Mutating a nanobody against a YCII-related domain protein

The target is a YCII-related domain-containing protein from Lonsdalea britannica, and the binder is a 118-residue nanobody. Every structure and binding effect here is computed, and none is measured.

Target sequence: MGIYIVRMDHPDGTGWNTHVAEHVRYLQGLIKAGRLIASGLLKETPLRAGFLIFSAATLDEVKAMIHGDPFTRENLIVRLDIQLWDPLFGQLADLSSQNIPAELQ

Starting nanobody: EVQLQESGGGLVQAGGSLRLSCAASGSNISTYNMGWYRQAPGKQREVVAVIASSGSTFYVDSVKGRFTISRDNAKNTVYLQMNSLKPEDTAVYYCNVMTDEKGIRTEWGKGTLVTVSS

The two are predicted to dock like this:
Amino acid sequence: MGIYIVRMDHPDGTGWNTHVAEHVRYLQGLIKAGRLIASGLLKETPLRAGFLIFSAATLDEVKAMIHGDPFTRENLIVRLDIQLWDPLFGQLADLSSQNIPAELQ
Amino acid sequence: EVQLQESGGGLVQAGGSLRLSCAASGSNISTYNMGWYRQAPGKQREVVAVIASSGSTFYVDSVKGRFTISRDNAKNTVYLQMNSLKPEDTAVYYCNVMTDEKGIRTEWGKGTLVTVSS
Repeated sequence: MGIYIVRMDHPDGTGWNTHVAEHVRYLQGLIKAGRLIASGLLKETPLRAGFLIFSAATLDEVKAMIHGDPFTRENLIVRLDIQLWDPLFGQLADLSSQNIPAELQ
Repeated sequence: EVQLQESGGGLVQAGGSLRLSCAASGSNISTYNMGWYRQAPGKQREVVAVIASSGSTFYVDSVKGRFTISRDNAKNTVYLQMNSLKPEDTAVYYCNVMTDEKGIRTEWGKGTLVTVSS
């Protein structure tokens, strides 16, 4: 299991407003299932954007969960960046590998 | 561009089984995520199952343990095995593909009707 950070950009227009409630309900289901650790809005970005933190075994599992998102159904994701992340330091360190490389010690 | 054609729908008794097929043409689906959605009368289209190119799967809670999504890349085809069918599974079932070459895009099949009688 790994931690994946996701940036999701949405197009201008009314589509986001029309479907965001359904999108939030979908994300709440993922939270209940232990698959989504956090989700929120990125601020001061050129487009509306979300930032999400997933727990998954692979990149493709994260993509599969995003495939099921109502925003994907409605073609409301214009950019999607997914990155495996090791939160070694800070308040989220319990989510990390807890294996600090020698060069960071 | 990918073109999708579903088949295998029909009328079945509660507790029965059906296997849906989704044949793709126009592009090889081996590198794409494929999904099954369904739309019951008066409702929006909802995700049922997704299979990643790696073979990893995702299911909604209402179908876990009863439905199995699979793919046969040699036949350019995705399947949905539906067991222990219930009347609430009655819907038009749609196959789709998610691509990310020009932003996140989905393409849909025409759908196949599944009716589960009590």

Numbering runs sequentially along each chain, with no antibody scheme. The starting design sits on a largely helical patch running from target Asp60 to Arg73. Binder Asn33 in CDR1, Val50 in CDR2 and Met98 in CDR3 pack around target His67, while binder Asn96 hydrogen bonds to it. Also from CDR2, Ser54 hydrogen bonds to target Asp60, and Phe58 rests on target Tyr26, Leu30 and Met65.

Further along CDR3, Asp100 forms a salt bridge with target Lys63, Ile104 pairs backbone to backbone with target Ile77, and Thr106 meets target Thr72 and Asn75. Framework residues Tyr37, Arg45 and Trp108 gather around target Arg73.

Each variant is built on and compared with the best design so far, called the reference. Mutations are always in the binder.

1. Honestly, the mutant combining Met34 to Thr with Met98 to Gln looks like a big step backward in predicted binding. Met34 in CDR1 only grazes target His67, but Met98 packs against both His67 and Thr72. The variant has no reliable pose, so its contacts can't be read. A polar amide may be a poor substitute for greasy methionine at 98, though the change at 34 could also unsettle the nanobody itself.

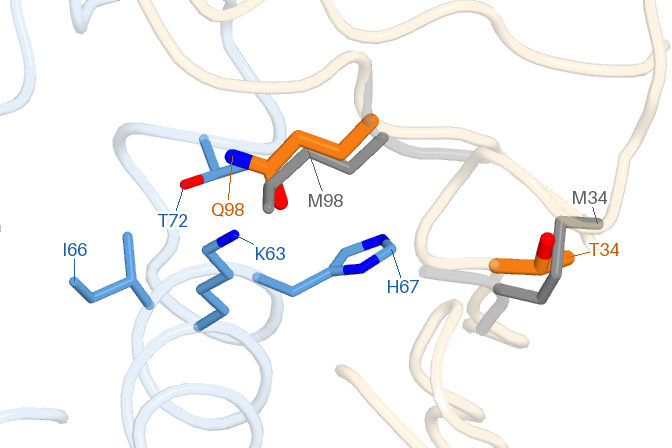
Met98 to Gln and Met34 to Thr near target Lys63, Ile66, His67 and Thr72, with old side chains gray, new ones orange and target residues blue. These views use one predicted model apiece and draw its polar contacts as dashes; the description keeps to bonds found in a majority of the models.

2. Think of Thr106 to Leu as a major upgrade to predicted binding. Threonine packs on target Thr72 and hydrogen bonds to Asn75, whereas leucine gives up those bonds and packs on both His67 and Thr72. Elsewhere, binder Asn33 slips off His67 and Met98 off Thr72. The likely explanation is that a longer nonpolar side chain fills this spot well enough to outweigh the losses. This variant becomes the reference.

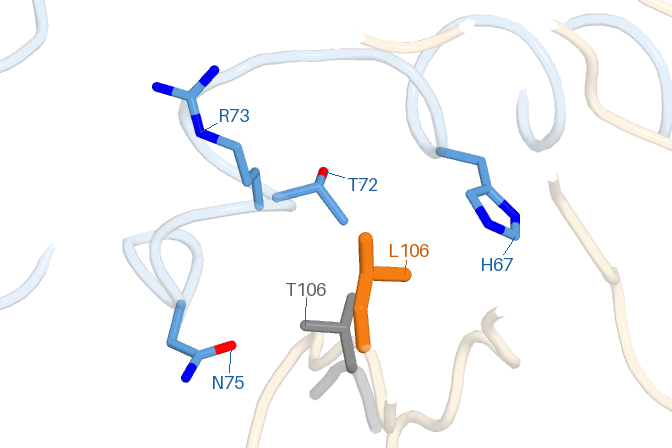
Thr106 to Leu beside target His67, Thr72, Arg73 and Asn75.

3. Combining Val50 to Ile, Ser53 to Tyr and Ser54 to Thr in CDR2 sharply weakens modelled binding. Ile50 still packs on target Ala64 and His67, Tyr53 only brushes Asp60 as serine does, and Thr54 keeps the hydrogen bond to Asp60. Each mutation adds bulk, but the contacts don't explain the drop.

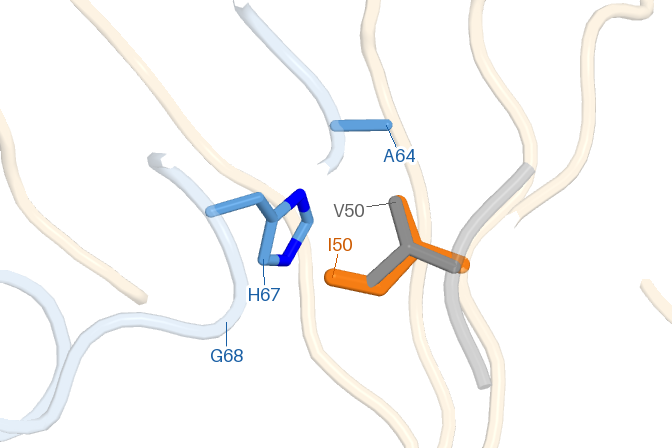
Val50 to Ile beside target Ala64, His67 and Gly68.

4. If the binder takes on Val50 to Thr, Arg105 to Asn and Leu106 to Asn, its engagement with the target is predicted to be badly impaired. The nanobody adopts a different pose. Asn105 packs on target Ala33 instead of Asn75, Asn106 leaves His67 and Thr72 to hydrogen bond with Arg35, and Thr50 hardly reaches Ala64. Making both nonpolar neighbors of target His67 polar at once may remove what holds the original pose.

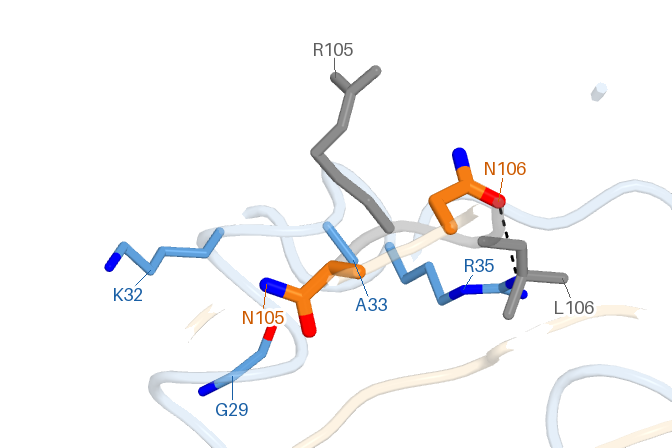
Leu106 to Asn and Arg105 to Asn near target Gly29, Lys32, Ala33 and Arg35, with the old binder overlaid on the new pose.

5. Owing to Val50 to Asn, the modelled complex weakens. Asparagine keeps valine's packing on target Ala64 and His67 and adds a hydrogen bond to the Ala64 backbone. Binder Ser56 also gains contact with target Asp60, while Leu106 picks up Arg73 and a backbone hydrogen bond to Asn75. Those gains don't account for a loss. One possibility is that, in these surroundings, the amide isn't repaid for the water it sheds.

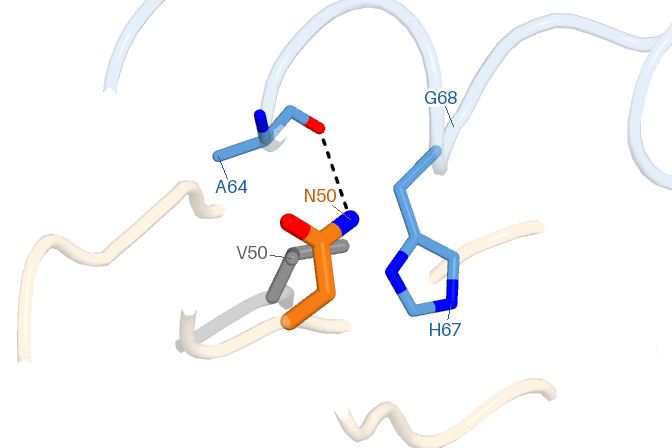
Val50 to Asn beside target Ala64, His67 and Gly68.

6. Against the target, the variant with Asn96 to His and Gly103 to Pro is predicted to perform far worse than the reference. Asn96 hydrogen bonds to target His67, and Gly103 skims Ile77 and Val78. No dependable pose emerges after the change. Histidine might crowd its target counterpart, or proline might stiffen CDR3 just before the backbone pairing at 104.

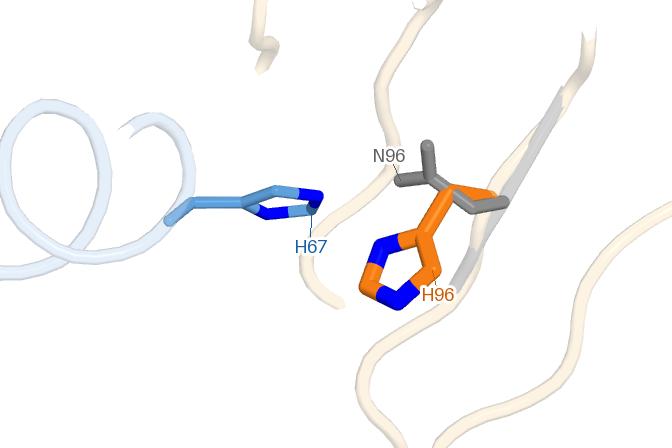
Asn96 to His near target His67, with the variant overlaid on the earlier design's pose.

7. Honestly, the mutant carrying Gly35 to His, Asn96 to Asp and Leu106 to Val looks like a severe setback for predicted binding. All three positions lie near target His67, with Gly35 grazing it, Asn96 hydrogen bonding to it and Leu106 packing on it. The variant's placement is too uncertain to interpret. Adding a ring, introducing a charge and shortening a nonpolar side chain could each disturb that cluster.

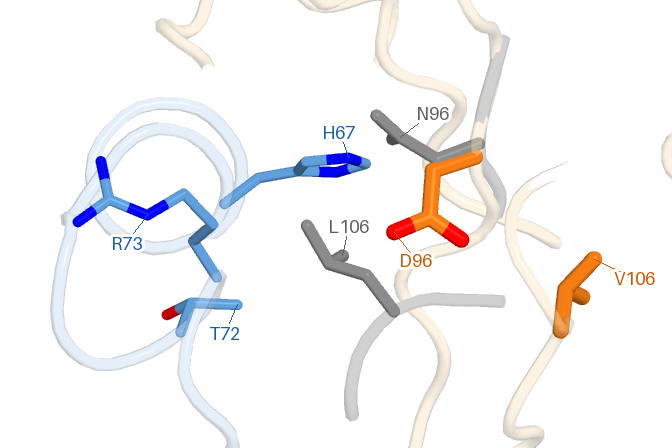
Leu106 to Val and Asn96 to Asp near target His67, Thr72 and Arg73, with the variant overlaid on the earlier design's pose.

8. Think of Asp100 to Glu plus Ile104 to Leu as an upgrade to computed binding. In the reference, Asp100 no longer holds a steady contact, and the longer glutamate restores the salt bridge to target Lys63. Leu104 does what isoleucine does, packing on target Thr72, Ile77 and Leu80 and pairing with the Ile77 backbone. The salt bridge is the visible difference, but a better leucine fit could contribute too. Both mutations carry forward into the new reference.

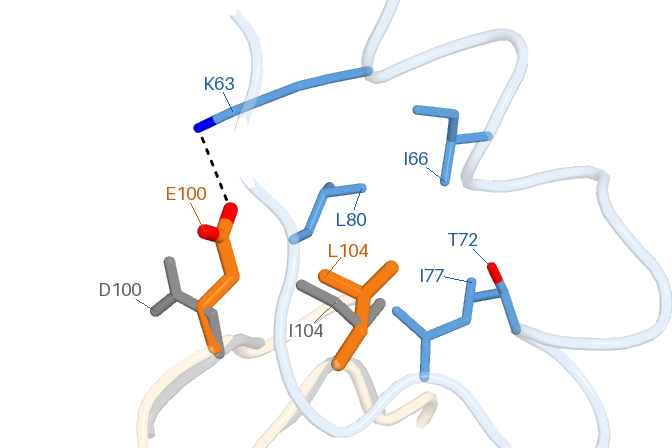
Ile104 to Leu and Asp100 to Glu among target Lys63, Ile66, Thr72, Ile77 and Leu80.

9. The combination of Ser53 to Arg, Glu100 to Phe and Leu106 to Ile greatly weakens predicted binding. Arg53 gains a salt bridge to target Asp60, but Phe100 trades the one with Lys63 for packing on Lys63 and Leu80. Ile106 keeps target Thr72 and leaves His67 for Arg73 and the Asn75 backbone-bonding position next to it. Binder Leu104 also loses its backbone pairing with target Ile77. The CDR3 losses seem to outweigh the new charge pair and binder Tyr37's added contact with target Gly68.

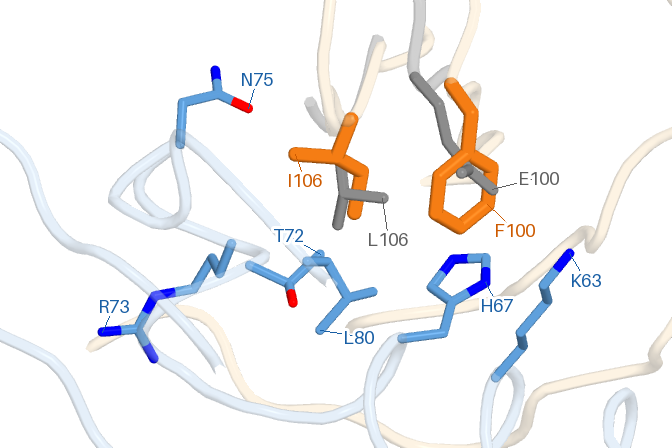
Leu106 to Ile and Glu100 to Phe among target Lys63, His67, Thr72, Arg73, Asn75 and Leu80.

10. If the binder takes on Phe58 to Leu, Arg105 to Tyr and Leu106 to Val, its modelled engagement is heavily impaired. Phe58 spans target Tyr26, Leu30, Ala64 and Met65, of which leucine reaches only Met65. Tyr105 packs on target Asn75 just as arginine does. Val106, like isoleucine, keeps target Thr72, gains Arg73 and a backbone hydrogen bond to Asn75, and lets go of His67. Reduced nonpolar coverage at 58 and 106 is a plausible cause.

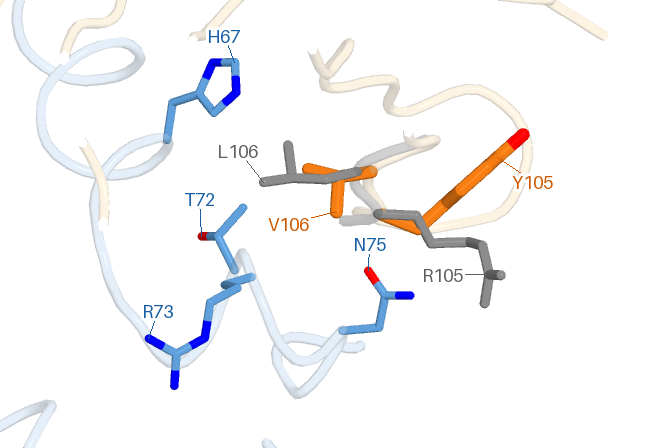
Leu106 to Val and Arg105 to Tyr beside target His67, Thr72, Arg73 and Asn75.

11. Owing to Phe58 to Lys and Leu104 to Pro, the predicted complex weakens drastically, with no trustworthy pose left. Lysine puts a charge where phenylalanine covers a mostly nonpolar target patch. Proline lacks a backbone NH and restricts the chain, which could spoil Leu104's pairing with target Ile77 as well as its packing on Thr72 and Leu80. Either mutation might be enough.

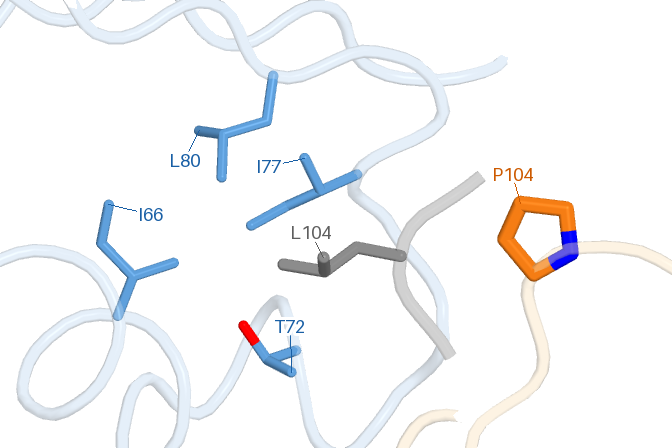
Leu104 to Pro near target Ile66, Thr72, Ile77 and Leu80, with the variant overlaid on the earlier design's pose.

12. Against the target, the Gly103 to Ala variant is predicted to perform worse than the reference. Glycine passes lightly over target Ile77 and Val78. The added methyl packs on Val78, but binder Arg105 loses its contact with target Asn75. Perhaps this part of CDR3 needs a backbone shape that comes easily only to glycine, which would fit the proline variant too.

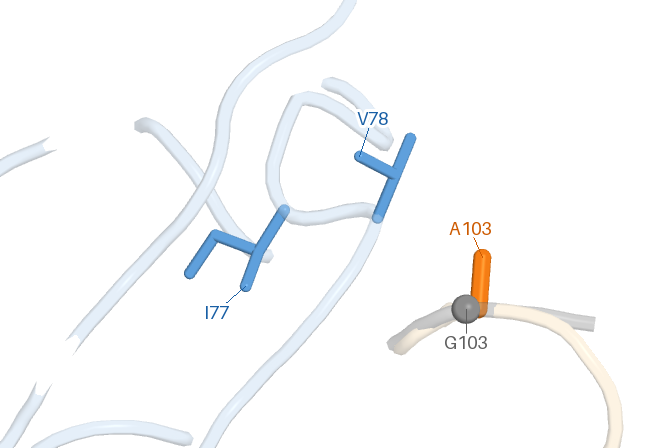
Gly103 to Ala beside target Ile77 and Val78.

13. Honestly, the mutant with Val50 to Met, Ala52 to Gly and Leu106 to Phe looks like a long step backward for modelled binding. Val50 and Leu106 both pack on target His67, and Ala52 rests on Asp60. The variant has no well-defined pose. Enlarging both neighbors of the histidine may overfill the space, while glycine removes the methyl facing Asp60.

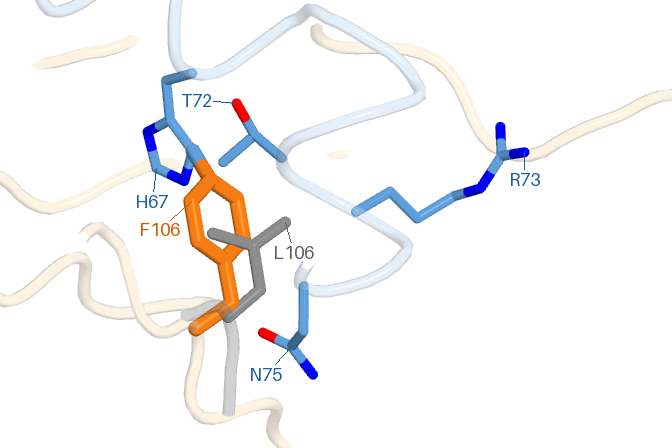
Leu106 to Phe beside target His67, Thr72, Arg73 and Asn75.

14. Think of Asn33 to Thr, Ser53 to Gly and Leu106 to Phe together as a steep downgrade to predicted binding. Again the placement is unreliable. In the reference, Asn33 only skims target Lys63, Ala64 and His67, and Ser53 only skims Asp60. That points suspicion at Phe106, shared with the previous variant, whose ring may not fit against target His67 and Thr72. Neither variant isolates it, though.

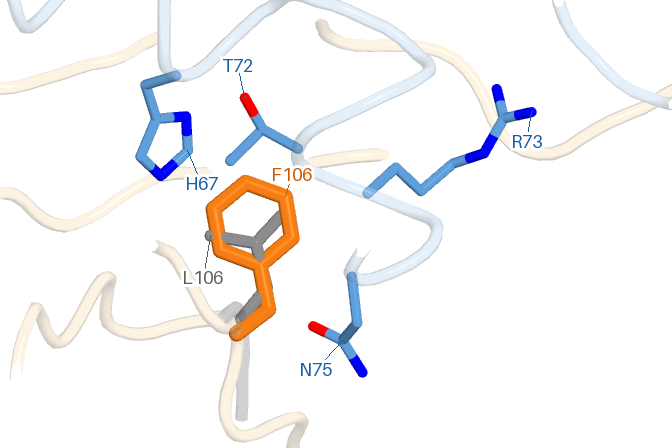
Leu106 to Phe, as carried in this variant, with target His67, Thr72, Arg73 and Asn75.

15. Phe58 to Gly weakens predicted binding to the target. With the ring gone, the packing on target Tyr26, Leu30, Ala64 and Met65 disappears, and glycine makes no lasting contact. As a lone mutation, this suggests the ring makes a useful contribution, although the modelled complex can form without it.

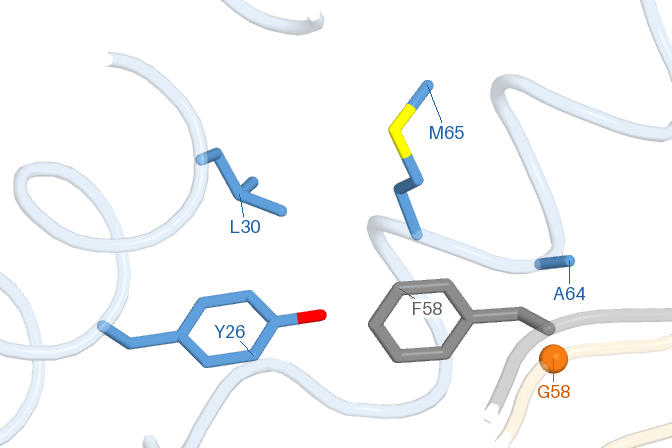
Phe58 to Gly near target Tyr26, Leu30, Ala64 and Met65.

16. If the binder takes on Leu106 to Gln, its engagement is expected to be severely impaired. This mutation alone leaves the nanobody without a convincing pose. Glutamine is roughly leucine's size but brings a polar amide to the spot against target His67 and Thr72. The position therefore seems to care about nonpolar character as well as size.

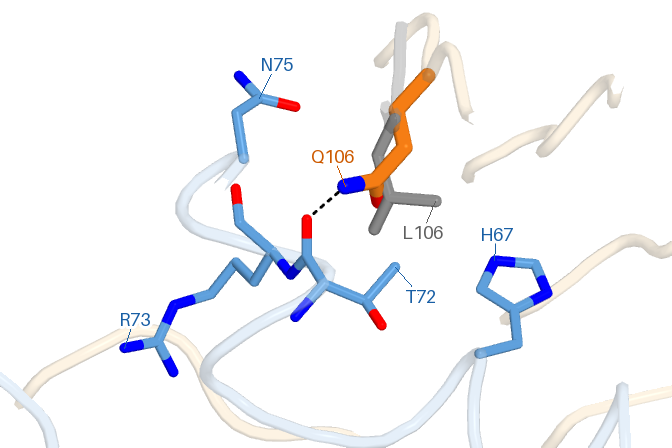
Leu106 to Gln beside target His67, Thr72, Arg73 and Asn75.

17. Owing to Ser56 to Gln and Glu100 to Ile, the computed complex weakens greatly. Ser56 only brushes target Thr58 and Glu61, and glutamine gains a hydrogen bond to Thr58. However, Ile100 gives up the Lys63 salt bridge with nothing in its place, and binder Phe58 comes off target Ala64. Losing the acid is the likelier culprit, since it is also missing from the Phe100 variant.

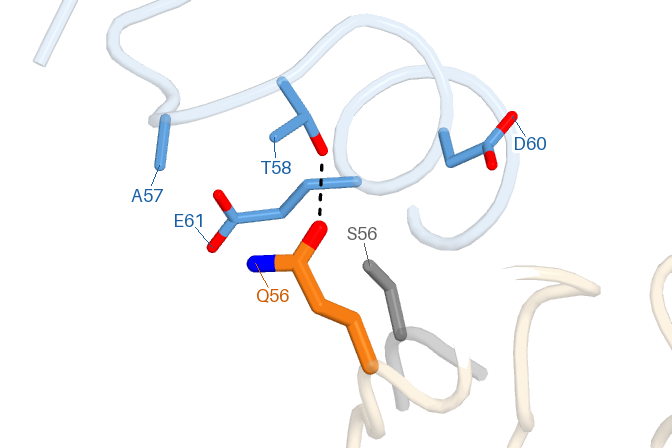
Ser56 to Gln beside target Ala57, Thr58, Asp60 and Glu61.

18. Against the target, the variant with Asn33 to Met, Val50 to Asn and Lys102 to Arg is predicted to perform better than the reference. Met33 packs on target Lys63, Ala64 and His67, which Asn33 only skims. Asn50 keeps valine's packing and hydrogen bonds to both the Ala64 backbone and His67, while position 102 has no steady contact either way. Binder Tyr37 gains packing on target His67, though Phe58 leaves Tyr26 and Leu30 and Ser54 loses its packing on Asp60. Asn50 is unfavorable alone on an earlier reference, so it may depend on its new neighbors, or the other mutations may supply the gain. All three carry forward.

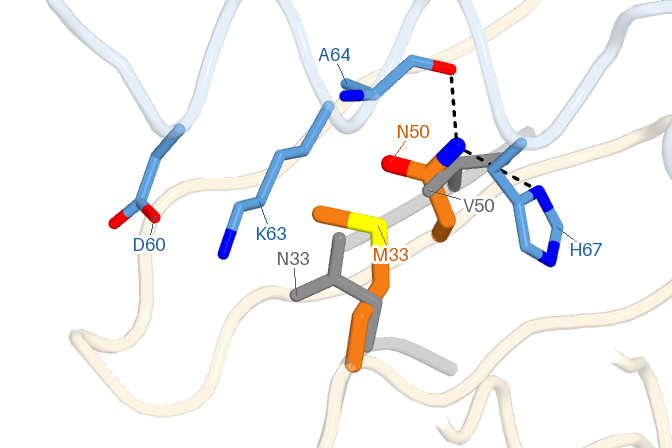
Val50 to Asn and Asn33 to Met beside target Asp60, Lys63, Ala64 and His67.

That last variant is the best design overall, with a confidently modelled interface and far better predicted binding than the start. It carries Asn33 to Met, Val50 to Asn, Asp100 to Glu, Lys102 to Arg, Ile104 to Leu and Thr106 to Leu.

Final nanobody: EVQLQESGGGLVQAGGSLRLSCAASGSNISTYMMGWYRQAPGKQREVVANIASSGSTFYVDSVKGRFTISRDNAKNTVYLQMNSLKPEDTAVYYCNVMTEERGLRLEWGKGTLVTVSS

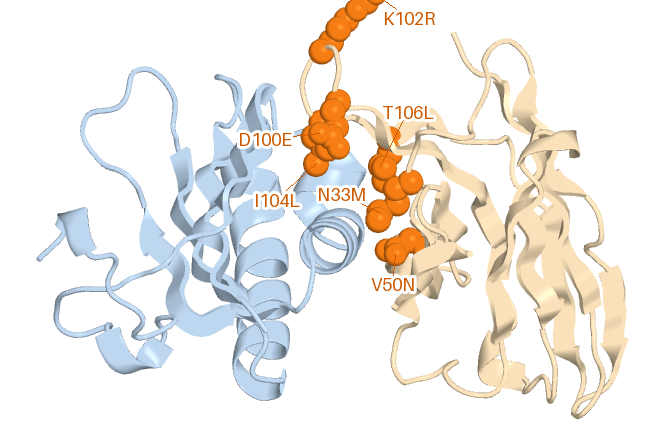
The whole final complex, with the target pale blue, the binder pale orange and side chains that differ from the start as orange spheres.

So what does this target want? The predictions favor a binder that surrounds target His67 with both packing and hydrogen bonds, here from Met33, Tyr37, Asn50, Asn96 and Met98, though Asn50 looks context dependent. The clearest preference is leucine at binder 106, which in the final design packs on target Thr72 and makes a backbone hydrogen bond to Asn75. Around that center, the models favor glutamate at binder 100 for target Lys63, flexible glycine at 103, and an aliphatic residue at 104 that pairs with the target Ile77 backbone. They also keep phenylalanine at 58 against target Ala64, Ser54 bonded to target Asp60, and the framework contacts with target Arg73.

The predictions disfavor glutamine at binder 106, alanine at 103 and glycine at 58, each tested alone. With less certainty, because they come in combinations, they also argue against aromatic or beta-branched replacements for Leu106, proline at 103 or 104, nonpolar residues at 100, and extra bulk at 35 or 96 beside target His67. A new hydrogen bond or salt bridge at the edge does not appear to make up for losses in CDR3.